# Reading a minibinder interface on a DUF3828 protein

The target is a DUF3828 domain-containing protein from Microbacteriaceae: MAFWNGRTVRTIGVLAAALTLGACSTADVEAAPTAPALTSEAPSATPSPEPEPEAEPEASSATDGFLAWLDASRLPDADDACARMTPELAEKMIAELNASWGSSVDSCDEMIVATAELYRSLDQSAEVDIAVQEETATDATLFVTYVQSGDCGTVVMTRGSEAWILTELSQECAV

The starting design is a 63-residue minibinder: SREERRQMILRMLKHMILGFIDLKKDMRKAGKEAGMSDEETEAIIDDLQAEFDKIIEEGKKLL

Here is the predicted structure of the unmutated complex.
Amino acid sequence: MAFWNGRTVRTIGVLAAALTLGACSTADVEAAPTAPALTSEAPSATPSPEPEPEAEPEASSATDGFLAWLDASRLPDADDACARMTPELAEKMIAELNASWGSSVDSCDEMIVATAELYRSLDQSAEVDIAVQEETATDATLFVTYVQSGDCGTVVMTRGSEAWILTELSQECAV
Amino acid sequence: SREERRQMILRMLKHMILGFIDLKKDMRKAGKEAGMSDEETEAIIDDLQAEFDKIIEEGKKLL
């Protein structure tokens, strides 16, 4: 939960001149969806394969798929980011964002735009360390750690027809 | 600790930013219901955004 869209915090007094923010007390819930961070590189994964002399992945790796999602989420390119998520994950992340932060986002697109603005406003780095825990042709589990914050999580992905898809089985670290 | 304080301030700033995003959404809804054009509503939001950005920048100094 905190991995995707921030972490549960105890409410801290905000600046008195702050706008009327609906700062509810944050429970001390340690919840975070797993939120990967990546560069804004679309992998050269096909639908338009161009044979390059270097690497020509017929299907991009799960790591590349995750990086592509992170990239889209930070631009933001909400259509691309949301297309790389299961509907269940998107609904989970929307609900968690709204519950944890008092927001009223009501679509995947709005959620992606909001979180991109959050990261940009706070200069949050997208640099990650990724460890592949398991990967087959159709399923993958990545352990992802944001280098700057130390936030981490397990990203569970499945291979769709055109891209690796992040699933609602993804979880943040307990720590 | 210093890192714990920093993380608390970051969480506070995250709350403020997300709350402001919701405020903008509510202002757009209210403007439409009041018969304002989108241009009129966005002009008001832009002014408020500029002031909000100053508040966030001041808060970042606490990091």

The target site combines a largely nonpolar helical surface (L97, W101, A114, L118, S121, L122), a loop running from S103 to D106, and the acidic side chains E110, E117 and D123. The binder meets it mainly with helix 1. All structures and binding effects here are computed, and none is measured.

## 1. K24R

Binder K24, on helix 1, has no stable contact with the target, so what happens if it becomes arginine? The mutant ranks far worse than the start, and lysine stays. The binder can no longer be placed reliably on the target, a result the contacts do not explain.

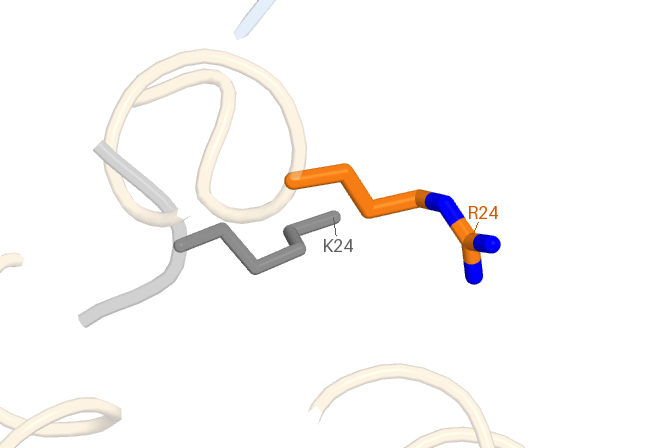
K24R is overlaid on the earlier pose with the old side chain gray and the new one orange; target residues, blue in close-ups, are too distant to appear. These views use one predicted model apiece and draw its polar contacts as dashes; the text follows the consensus of the predictions, so the two can differ.

## 2. L18V

Binder L18 rests against target L97, W101 and L118. What does the shorter valine do here? Computed binding is about unchanged, and leucine stays. In a shifted pose, V18 meets target W101 and S103, so repositioning may make up for the lost reach.

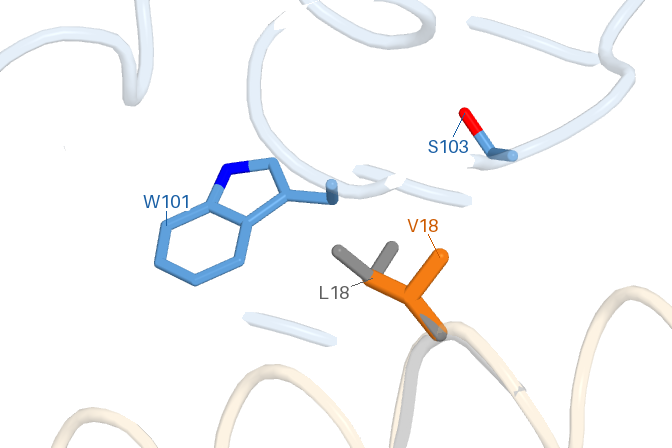
L18V is shown with target W101 and S103.

## 3. I17T

How does threonine fare in place of binder I17, which touches target L118, S121 and L122? It scores below the start and is dropped. The pose moves, and T17 keeps only target L118. A short, polar side chain probably covers this patch less well.

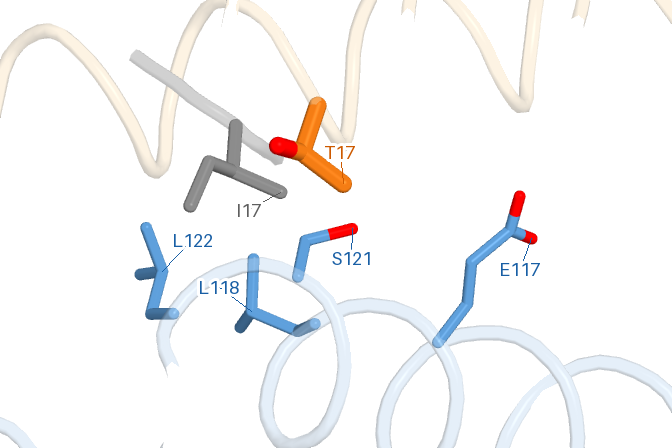
I17T appears beside target E117, L118, S121 and L122.

## 4. R11N

Binder R11 lies against target V9 and W101. What follows from a swap to asparagine? The mutant ranks better and becomes the best design so far. N11 keeps target W101, while in the shifted pose binder K24 gains a salt bridge to target E117 and binder L18 loses target L118. The smaller residue may let the helix settle more favorably.

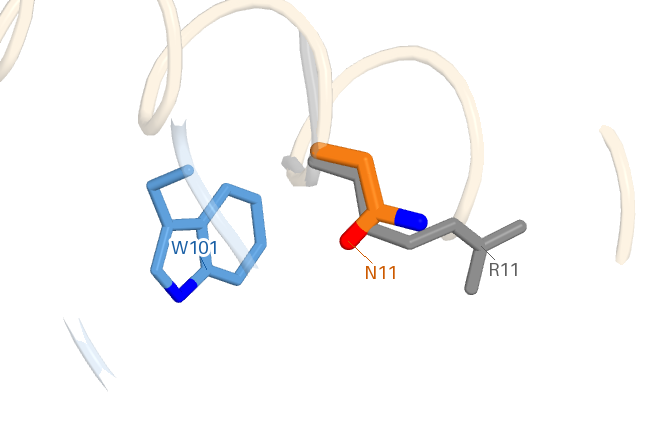
R11N is shown with target W101.

## 5. K25H

Binder K25 forms salt bridges with target D106 and E110 and a hydrogen bond to the S104 backbone. Can histidine fill that role? Computed binding goes down sharply, and the swap is discarded. No dependable pose emerges. Histidine is shorter and mostly uncharged, so it probably cannot serve both acids.

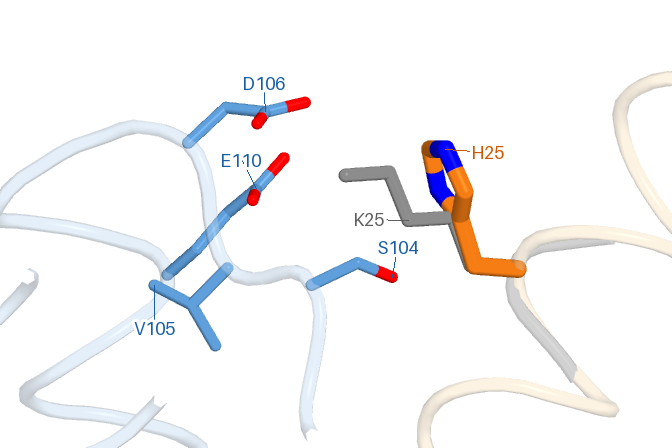
K25H is overlaid on the earlier pose near target S104, V105, D106 and E110.

## 6. D22M

Binder D22 touches target S103 and hydrogen-bonds to the side chain and backbone of S104. What does methionine make of this spot? The predicted effect is positive, making R11N+D22M the best design so far. M22 lies along both serines, binder L18 regains target L118, and binder K25 now also rests against target E110. Covering the loop may be worth more than hydrogen bonds from a charged group that must shed water.

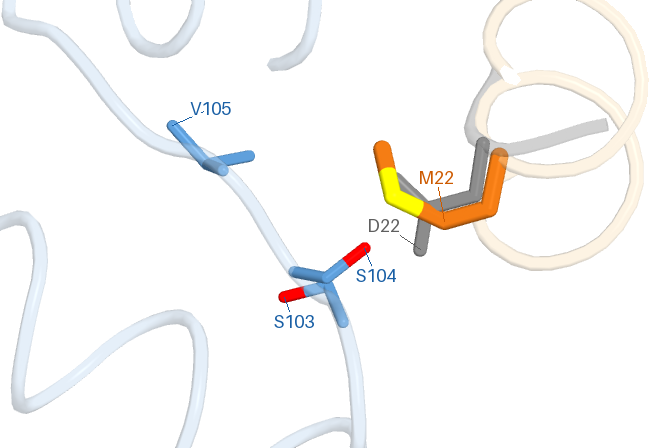
D22M appears with target S103, S104 and V105.

## 7. L13V

What if binder L13, which leans on target L122, becomes valine? The mutant scores far below the best design so far, and leucine stays. The pose shifts and V13 only grazes target L122, suggesting that this contact needs leucine's extra length.

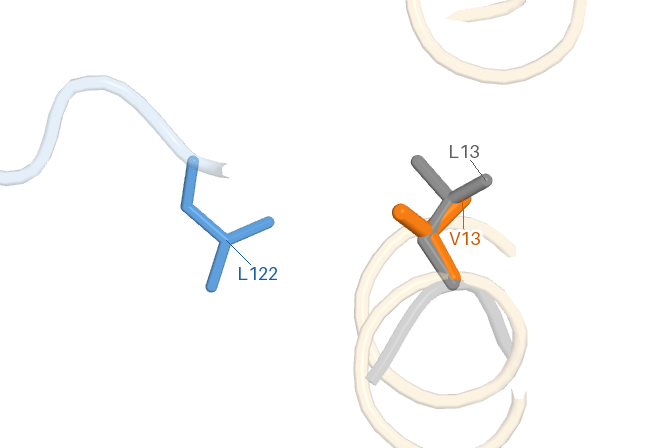
L13V is shown beside target L122.

## 8. K14L

Binder K14 lies against target W101, L118 and L122. How does leucine suit these nonpolar neighbors? The mutant is a far poorer predicted binder and is set aside. L14 keeps all three and adds target I12, but the pose moves. Its branched shape may fit poorly where lysine's slender chain lies.

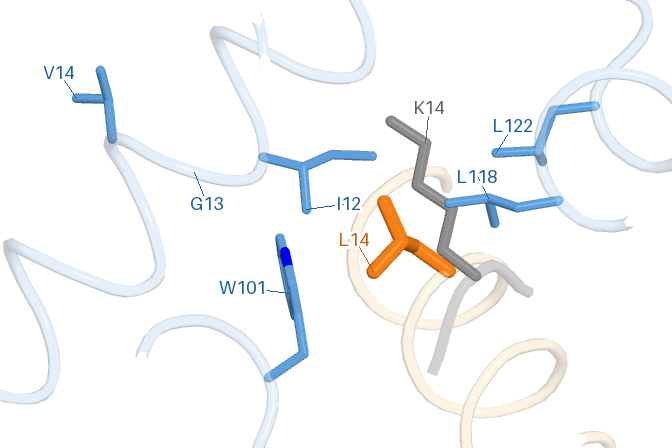
K14L appears among target residues including I12, W101, L118 and L122.

## 9. K14Y

And tyrosine, in place of the same lysine against target W101, L118 and L122? It ranks worse than the best design so far and is not kept. Y14 retains those neighbors and reaches target R7, while binder K60 picks up target L122. A rigid ring may be awkward here despite the added contacts.

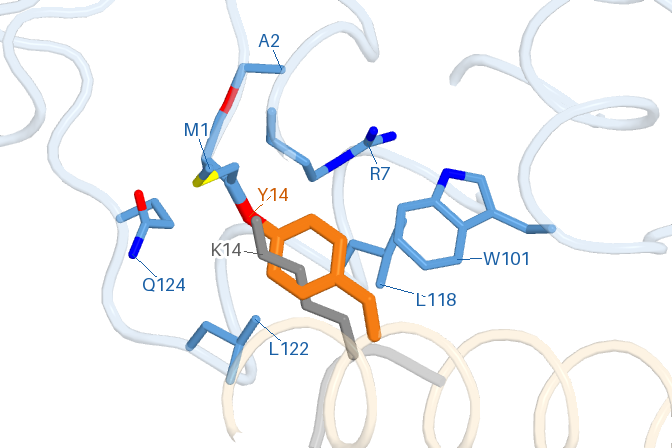
K14Y is drawn with target residues including R7, W101, L118 and L122.

## 10. K14M

What about methionine for binder K14, again facing target W101, L118 and L122? It scores about level with lysine, which stays. M14 holds the same contacts and adds target V9. Together, these swaps suggest that a flexible, unbranched chain matters more here than charge.

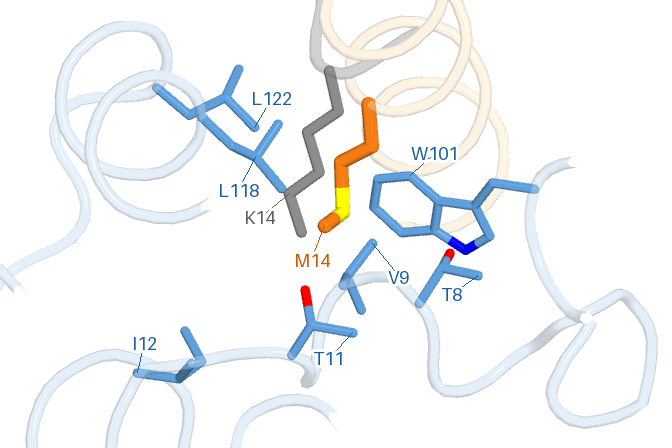
K14M is shown with target residues including V9, W101, L118 and L122.

## 11. I56H

Binder I56, on helix 2, only brushes target S121. Does a swap to histidine matter? The predicted effect is strongly negative, and isoleucine stays. H56 still brushes that serine, but the pose shifts: binder L13 loses target L122, and binder K60 loses its bonds to target S121 and D123. Isoleucine may help hold these neighbors in position.

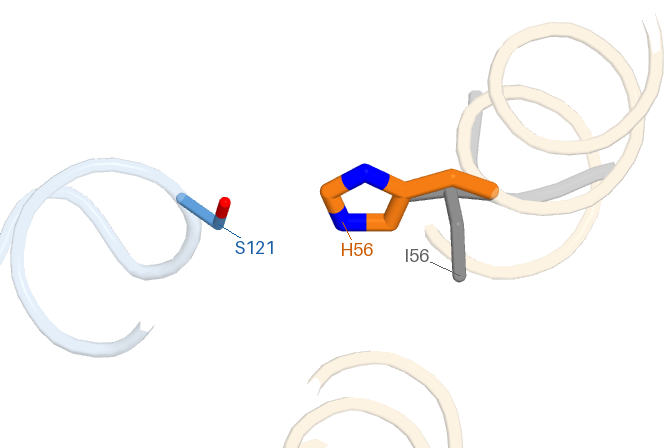
I56H appears beside target S121.

## 12. K24R

Binder K24 now forms a salt bridge with target E117. How does arginine fare in this setting? Computed binding goes up, and R11N+D22M+K24R becomes the best design so far. R24 keeps the bridge, and in the adjusted pose binder N11 touches target T8. The same swap ranks far worse in the starting design, so arginine's benefit probably depends on having an acidic partner in reach.

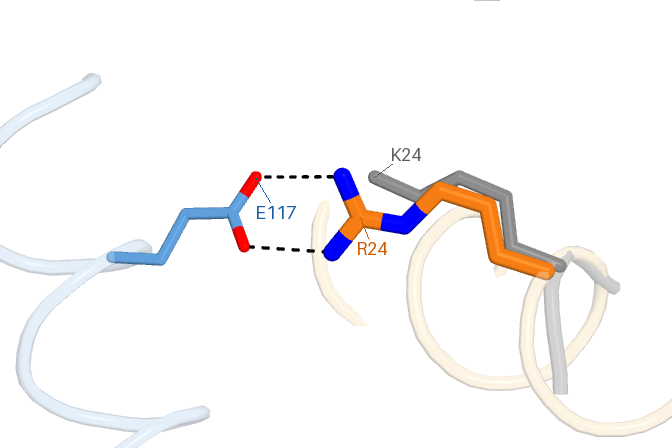
K24R is shown with target E117.

## 13. I17K

What does lysine do in place of binder I17, against target L118, S121 and L122? The mutant ranks about the same, and isoleucine stays. In a shifted pose, K17 touches target L118 and S121 and forms a salt bridge with E117. Binder L10 gains target L122 and Q124, while binder L18 trades target L118 for L97. Lysine's long carbon chain may supply packing that threonine cannot.

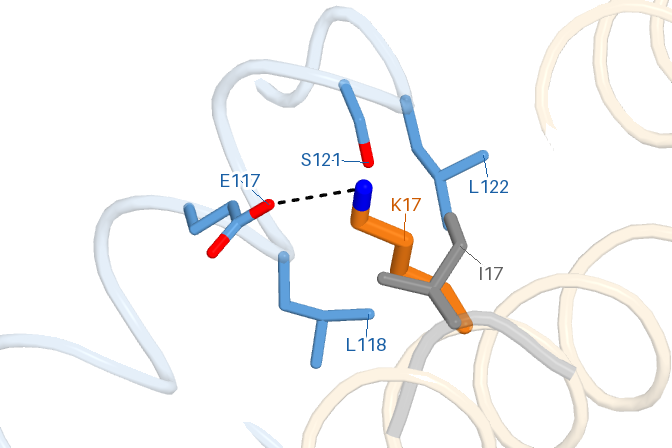
I17K appears with target E117, L118, S121 and L122.

## 14. M22L

Binder M22 now spans target S103, S104 and V105. Is leucine an equivalent? The mutant ranks far worse, so methionine remains. The pose moves and L22 reaches only target S103. Length and flexibility, beyond nonpolar character alone, seem to be what suits this loop.

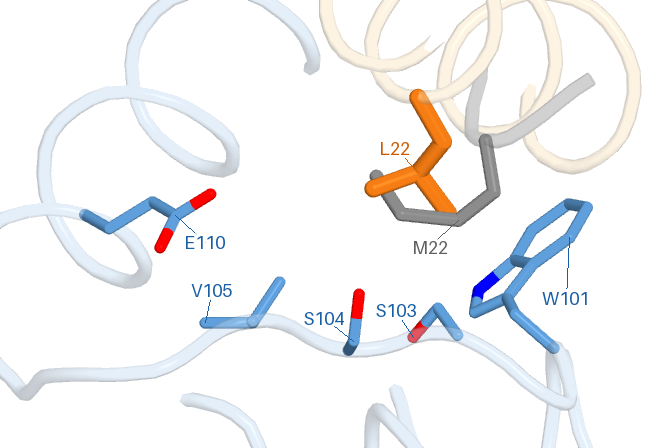
M22L is drawn with target W101, S103, S104, V105 and E110.

## 15. K60H

Binder K60, on helix 2, hydrogen-bonds to the target S121 backbone and forms a salt bridge with D123. What changes with histidine? The mutant is a poorer predicted binder and is dropped. H60 keeps the hydrogen bond and touches target L122, but the bridge is gone, the pose shifts, and binder N11 loses target T8. The missing charge pair is a likely cause.

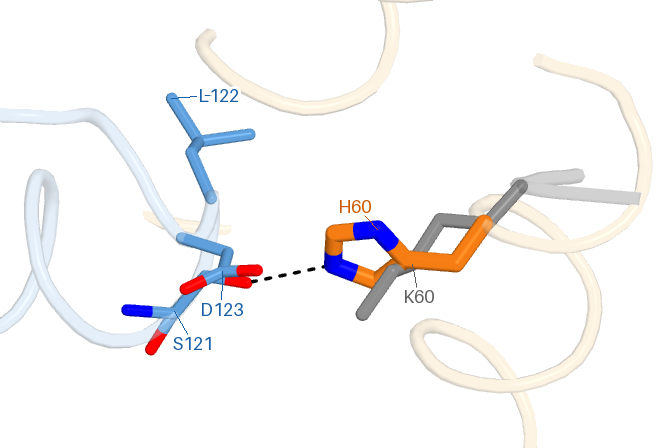
K60H appears beside target S121, L122 and D123.

## 16. L23A

Binder L23 makes only glancing contact with target L19. What comes of trimming it to alanine? Computed binding holds about steady, and leucine stays. A23 has no lasting target contact, the pose moves, and binder N11 loses target T8. Position 23 appears to contribute little to the interface.

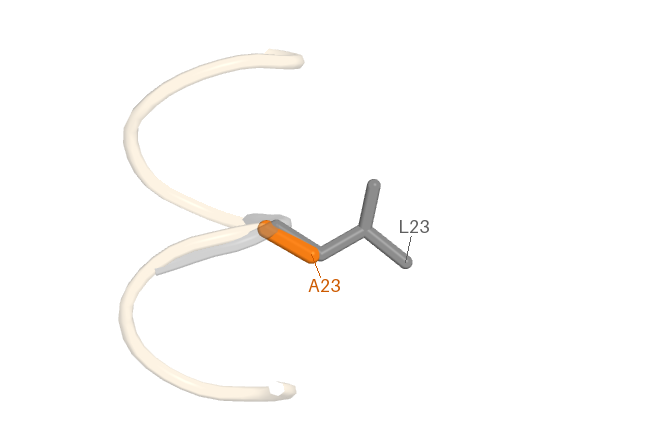
L23A is shown with no target residue near enough to draw.

## What this target wants

The best design overall carries R11N+D22M+K24R, ranks far better than the start, and has a confidently predicted interface: SREERRQMILNMLKHMILGFIMLRKDMRKAGKEAGMSDEETEAIIDDLQAEFDKIIEEGKKLL

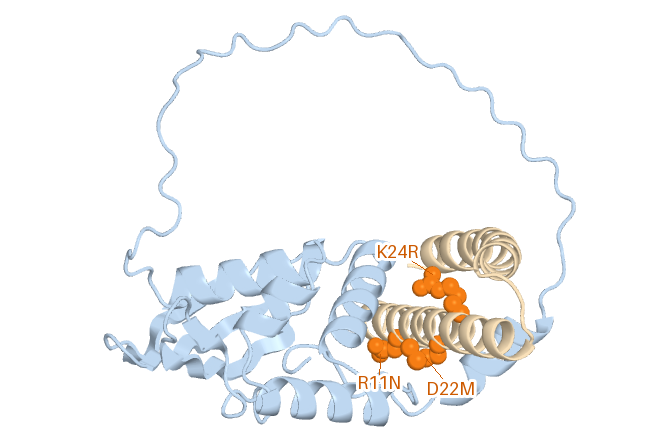
The final complex shows the target in pale blue and the binder in pale orange, with side chains that differ from the start as orange spheres.

The predictions favor a binder helix that lays nonpolar carbon across target W101, L118 and L122. On the binder, that means leucine's reach at 13, an unbranched lysine or methionine at 14, and isoleucine or lysine at 17. Position 18 accepts leucine or valine, and H15 and I21 add contacts that no swap tests. Asparagine is preferred over arginine at 11, where it hydrogen-bonds to target T8 in the final design. Methionine at 22 best covers the target's S103 to V105 loop.

Around that center, the predictions favor positive charges facing the target's acids: binder R24 with E117, binder K25 with D106 and E110, and binder K60 with D123. Arginine's advantage at 24 appears only in the design already carrying N11 and M22.

They disfavor shortening binder 13 to valine or 17 to threonine, leucine at 14 or 22, tyrosine at 14, and histidine at 25 or 60. They also favor isoleucine over histidine at 56, even though that position hardly meets the target.